Researcher: The target is the ribonuclease P protein component from Microbacteriaceae: MLAKANRITSADDYRVIVRRGAKVAGAHTVSYLRSRESGTDARFGFIVSKKVGTAVRRNLVRRRLKAVCHEALGDGVCDVDVVVRALPSASAADWNEIRAEVLNALERRRARASIDAASQKGE

The starting nanobody, numbered sequentially along its chain, is: QLQLVESGGGLVQAGGSLRLSCTASGSYSGMGWFRQGPGKEREFVAYIFAATGTTYYADSVKGRFTISRDNAKNTLYLQMNSLKSEDTAVYYCAALPRFSRSPENVWGKGTRVTVSS

Modeller: Every structure and binding outcome here is predicted rather than measured.

Researcher: Does Y47R strengthen the binder's hold on the target?

Modeller: No, predicted binding gets weaker. Binder Y47 has no steady target contact, yet with arginine there the complex cannot be placed reliably. No lost contact explains this, though a charged side chain may be a poor neighbour for nonpolar target residues such as A111 and I115.

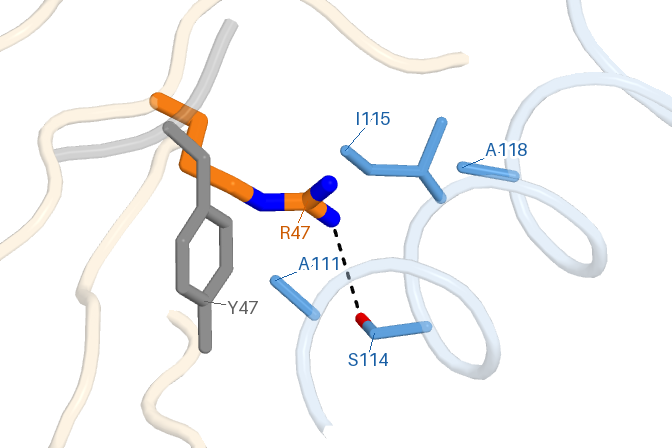
Y47R is shown near target A111, S114, I115 and A118, with the old side chain gray, the new one orange and target residues blue. The close-ups each come from a single predicted structure, whose polar contacts are dashed; the description keeps to bonds found in a majority of the models.

Researcher: Would the starting design bind better or worse after F49N/L96N?

Modeller: Worse, by the prediction. Binder F49 rests against target E107 and A111, and binder L96 against target R110 and S114. With both made asparagine, no dependable binding arrangement emerges. Losing hydrophobic packing is a likely cause, but the two substitutions cannot be weighed separately.

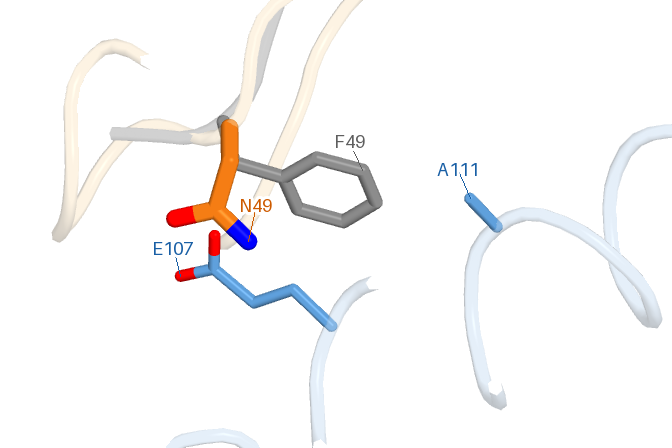
F49N is overlaid on the earlier design's pose, beside target E107 and A111.

Researcher: Would Y56K count as an affinity-maturing change?

Modeller: No, predicted affinity stays flat. The tyrosine lies against target R108, whereas the lysine brings a like charge close to target R112. Binder T54 loses its hydrogen bond to target N104, while the backbone of binder S102 gains one to target R110. These shifts may offset one another, and the start remains the running best.

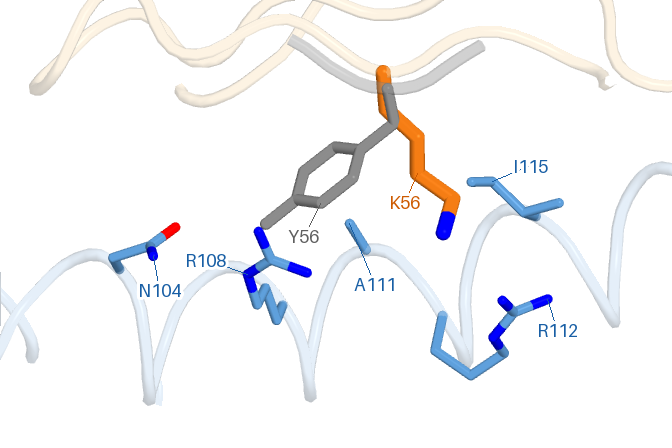
Y56K is shown with target N104, R108, A111, R112 and I115.

Researcher: If we make Y56D, do we lose affinity?

Modeller: Yes, predicted affinity falls. Aspartate might seem a natural partner for target R108 and R112, but the binder's placement becomes uncertain. Since lysine is tolerated, a side chain long enough to lie along this surface may matter more than a complementary charge.

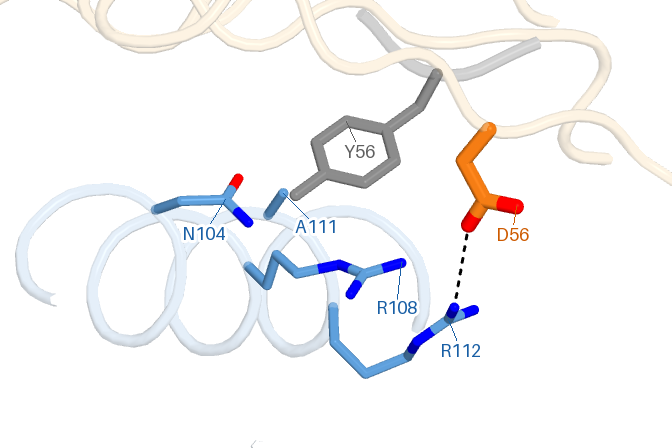
Y56D is shown with target N104, R108, A111 and R112.

Researcher: Does F49P tighten the binder's grip?

Modeller: No, binding is expected to weaken. The ring that covers target E107 and A111 is gone, and no convincing complex forms in the model. Proline has little reach and restricts the backbone, so it may both remove packing and distort the binder locally.

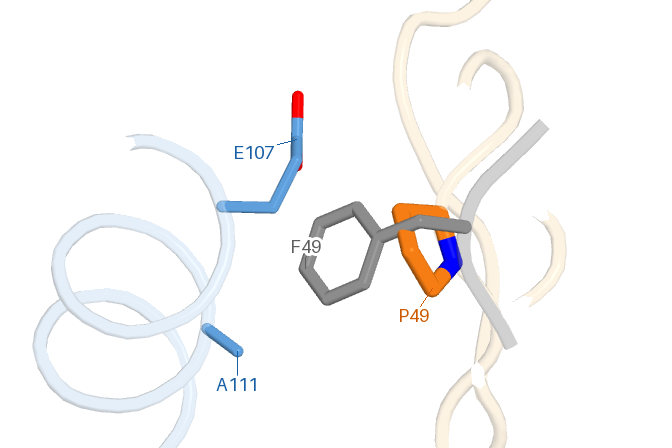
F49P is shown beside target E107 and A111.

Researcher: Would binding be better or worse after F99G?

Modeller: Far better, as predicted. Binder F99 leans on target G74 and shares a backbone hydrogen bond with it; glycine bonds to the backbone of target D75 instead. Binder F49 also gains packing against target R110, and binder T52 against target E107. Shedding the ring may let the loop settle more comfortably and adjust the wider fit. This design becomes the running best.

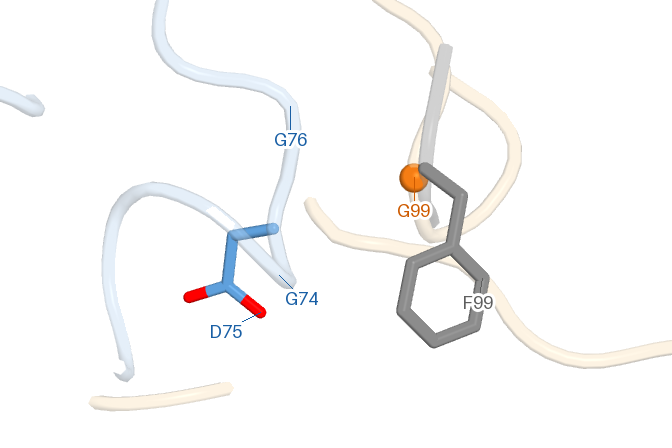
F99G is shown next to target G74, D75 and G76.

Researcher: On top of F99G, would F49V/S100I mature affinity?

Modeller: No, it sharply erodes predicted affinity. Binder F49 spans target E107, R110 and A111, but valine reaches only E107, and binder T52 loses its hold on that glutamate. Binder position 100 only grazes the target as either serine or isoleucine. The missing ring is a plausible cause, consistent with F49P, although S100I may contribute.

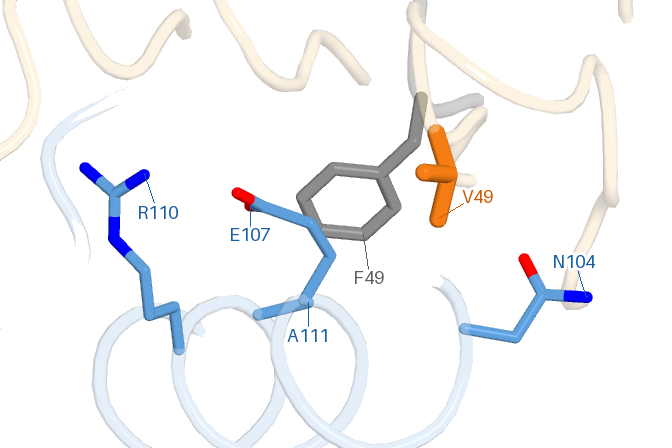
F49V is shown with target N104, E107, R110 and A111.

Researcher: If we make G99R/P103N, do we lose affinity?

Modeller: No, computed affinity is kept. Arginine at binder position 99 gives up the backbone bond to target D75 and only brushes that region. Binder N103 keeps the proline's contact with target A113 and adds a hydrogen bond to target R110, which may compensate. The running best still carries only F99G.

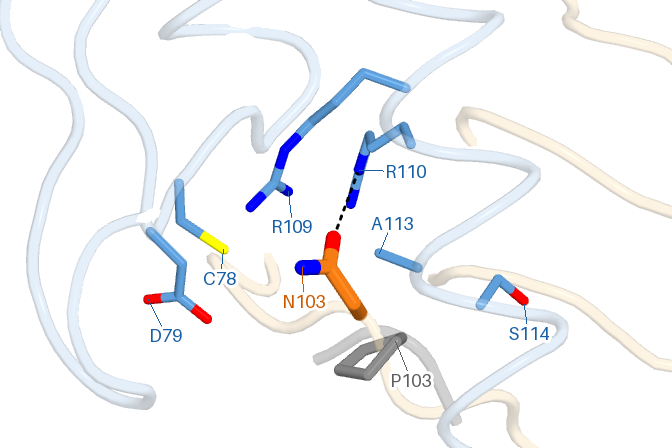
P103N is shown with target residues including C78, R110, A113 and S114.

Researcher: Does G99R alone strengthen binding?

Modeller: No, modelled binding gets weaker. Here the arginine keeps the backbone bond to target D75 and adds a bond to the backbone of target G74, so local contacts do not explain the decline. Farther away, binder F49 parts from target R110 and binder T52 from target E107, suggesting a less favorable overall fit.

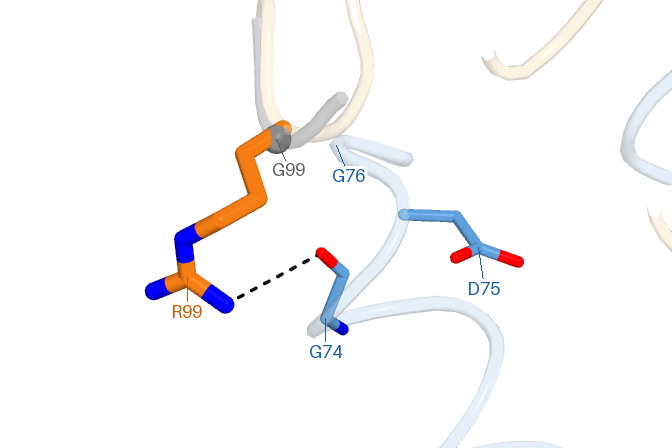
G99R is shown beside target G74, D75 and G76.

Researcher: Would the binder do better or worse with P103N/N105Q?

Modeller: Worse, the prediction suggests. Binder position 103 trades packing against target A113 for a hydrogen bond to target R110. Binder N105 hydrogen-bonds to target S114, whereas the longer glutamine merely rests against it. The extra methylene may spoil that bond's geometry, but this design does not isolate it.

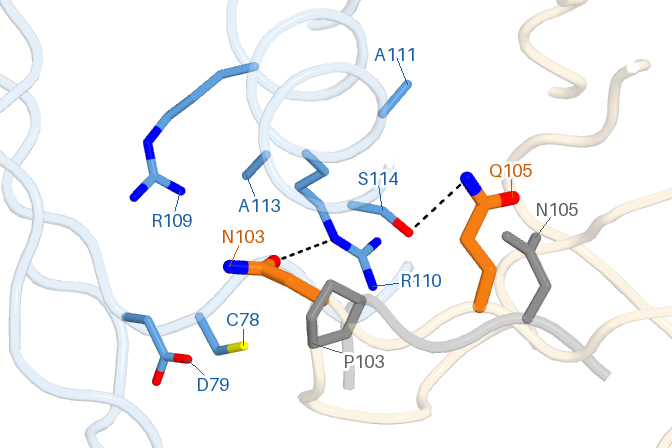
P103N/N105Q is shown with target residues including R110, A111, A113 and S114.

Researcher: Would S29D/G99K be an affinity-maturing change?

Modeller: No, predicted affinity drops steeply. In the running best, binder S29 hydrogen-bonds to target R110 and binder G99 to the backbone of target D75. The variant has no trustworthy docked position. Aspartate might be repelled by target D75, and lysine might hinder the loop's fit, but neither can be singled out.

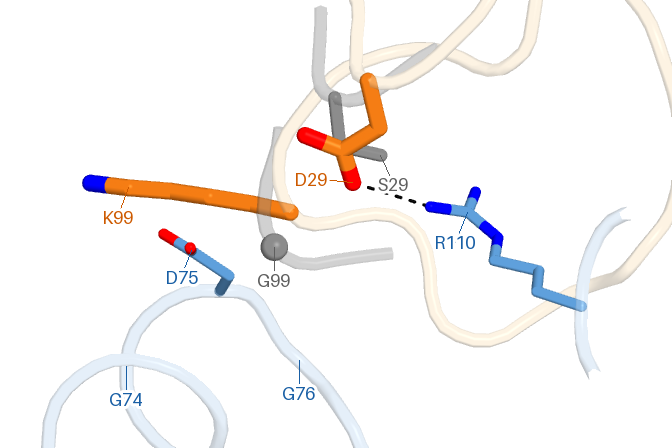
S29D/G99K is shown with target G74, D75, G76 and R110.

Researcher: If we make T52H, do we lose affinity?

Modeller: Yes, it is computed to fall. Binder T52 sits against target L103 and E107 and hydrogen-bonds to target N104 and E107. Histidine touches target A100, L103 and N104 but makes neither bond, and binder T54 also loses its bond to target N104. A compact hydroxyl side chain seems to suit this spot better than a ring.

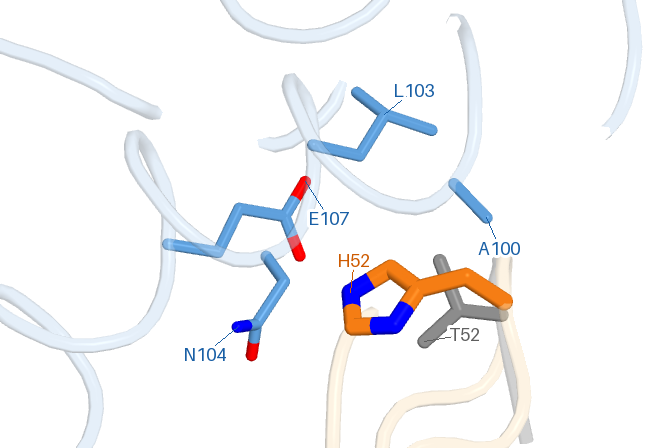
T52H is shown with target A100, L103, N104 and E107.

Researcher: Does L96I/R101E strengthen the hold on the target?

Modeller: No, the predicted hold weakens. Binder R101 forms a salt bridge with target D41 and a hydrogen bond to the backbone of target T40. Glutamate loses both, though it still lies against target G76 and C78. Binder position 96 moves from grazing target R110 to packing against target S114. Reversing the charge near an aspartate is the likelier cause, though the substitutions come together.

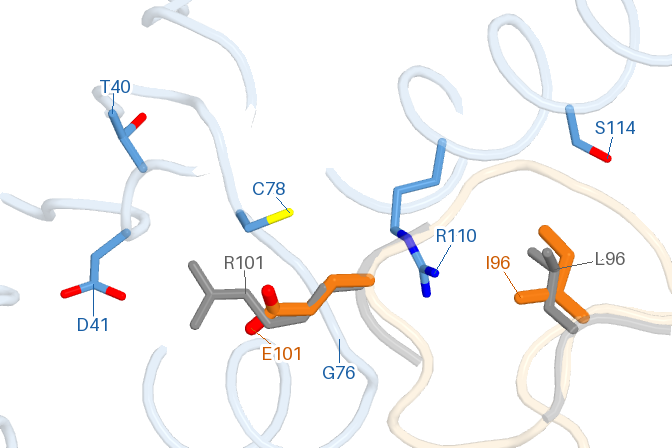
L96I/R101E is shown with target T40, D41, G76, C78, R110 and S114.

Researcher: Would binding be better or worse after G30M?

Modeller: Better, in the prediction. Binder G30 makes no lasting contact, whereas methionine reaches target R110 and A111. Binder Y47 now engages target A111 and S114, although binder F49 loses target R110 and binder Y56 loses target R108. The flexible, nonpolar side chain probably fills unused space against the helix. G30M joins F99G in the running best.

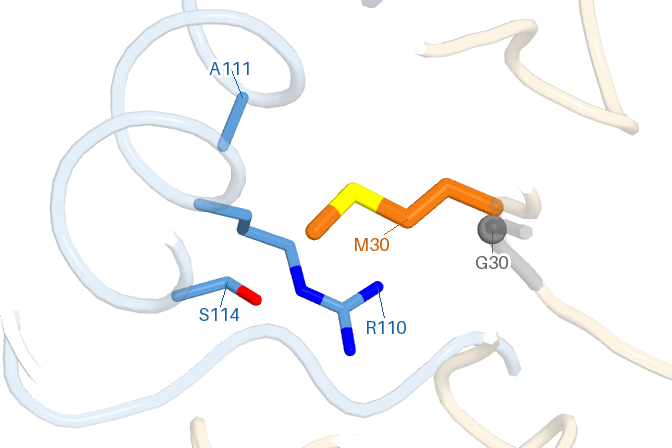
G30M is shown beside target R110, A111 and S114.

Researcher: Would adding G99A/S100R mature affinity?

Modeller: No, expected affinity stays level. Binder position 99 still bonds to target D75, and binder position 100 to target R110. Both bonds use the binder's backbone, which may be why these side chains can change with little effect. Neither substitution is carried forward.

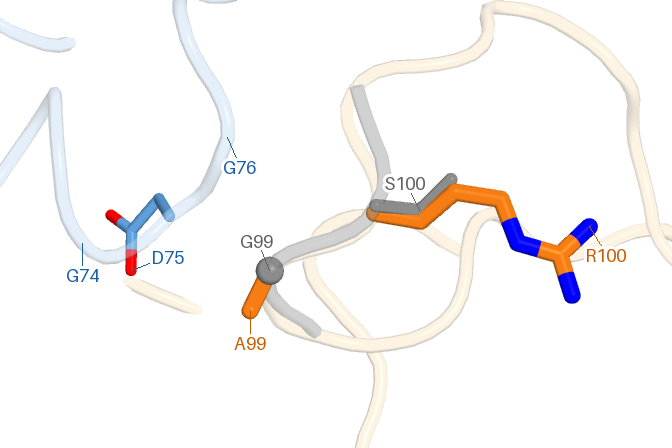
G99A/S100R is shown near target G74, D75 and G76.

Researcher: If we make Y56M/L96I, do we lose affinity?

Modeller: No, we are predicted to gain it. Binder M56 keeps the tyrosine's packing against target A111 but drops its hydrogen bond to target R112, while the backbone of binder T55 gains one to target R108. Binder position 96 only skims target R110 and S114 either way. Methionine may let the neighbouring backbone approach the helix, but the credit belongs to the pair, and both enter the running best.

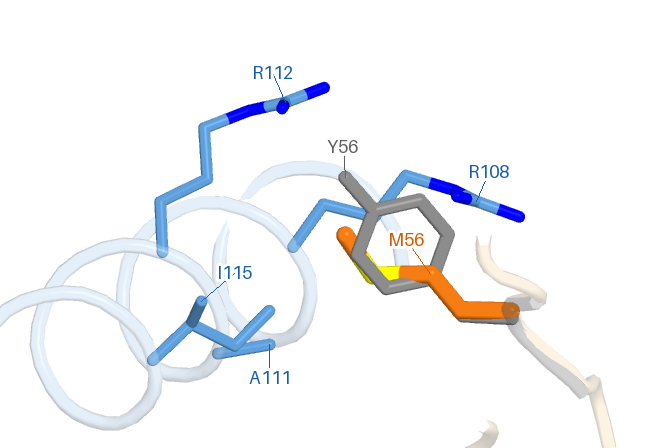
Y56M is shown with target R108, A111, R112 and I115.

Researcher: Does adding P103N by itself strengthen binding?

Modeller: No, predicted binding stays roughly where it is. Asparagine retains the proline's contact with target A113 and its backbone bond to target S114, but no longer reaches target A117. Target R110 exchanges a hydrogen bond with binder S29 for one with the backbone of binder S102. It looks like an even trade, and proline stays.

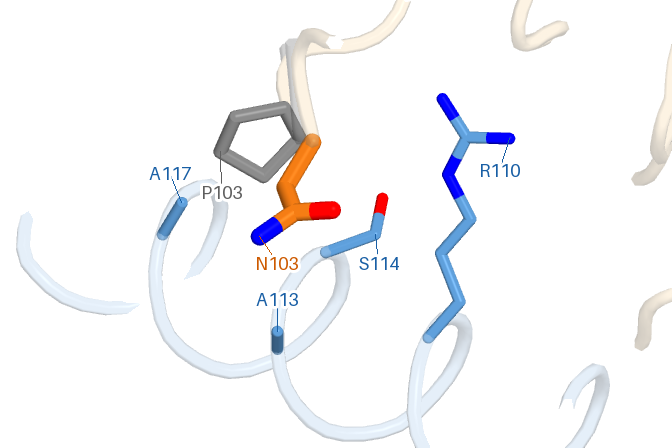
P103N is shown with target R110, A113, S114 and A117.

Researcher: Which design is best overall?

Modeller: The one carrying G30M/Y56M/L96I/F99G, which has a confidently modelled interface and is predicted to bind far better than the start: QLQLVESGGGLVQAGGSLRLSCTASGSYSMMGWFRQGPGKEREFVAYIFAATGTTMYADSVKGRFTISRDNAKNTLYLQMNSLKSEDTAVYYCAAIPRGSRSPENVWGKGTRVTVSS

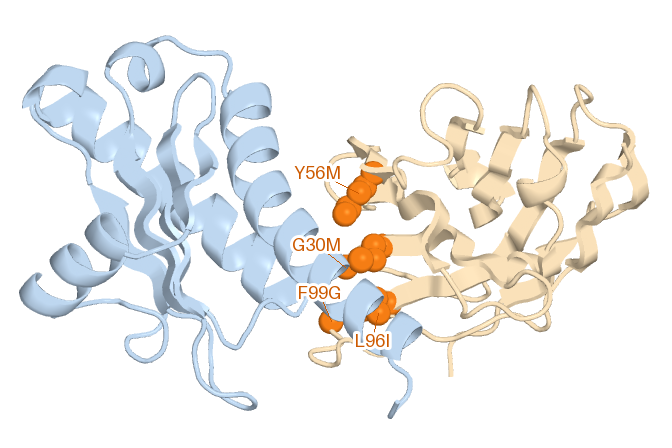
The whole final complex shows the target in pale blue, the binder in pale orange and the G30M/Y56M/L96I/F99G positions as orange spheres.

Researcher: What does this target want from a binder?

Modeller: The predictions favor nonpolar and aromatic cover along the target helix from E107 to A118. Binder M30, Y47, F49 and M56 gather around target A111, whose small side chain presumably leaves them room. Binder F34, F44 and W107 cover the patch at target I115 and A118, though no substitution tests them.

Around that core, they favor compact polar side chains: binder T52 at target E107, binder T54 at target N104, binder S29 at target R110 and binder N105 at target S114. Positive charges meet the acidic residues, with binder R98 at target D75 and binder R101 at target D41. Glycine suits binder position 99, where the backbone does the bonding, and alanine is tolerated alongside S100R.

They argue against phenylalanine at binder position 99, or arginine there without P103N, and against arginine at 47, histidine at 52 and aspartate at 56. Every design that removes the ring of binder F49 is also predicted to bind less well, as is the pair that reverses the charge of binder R101.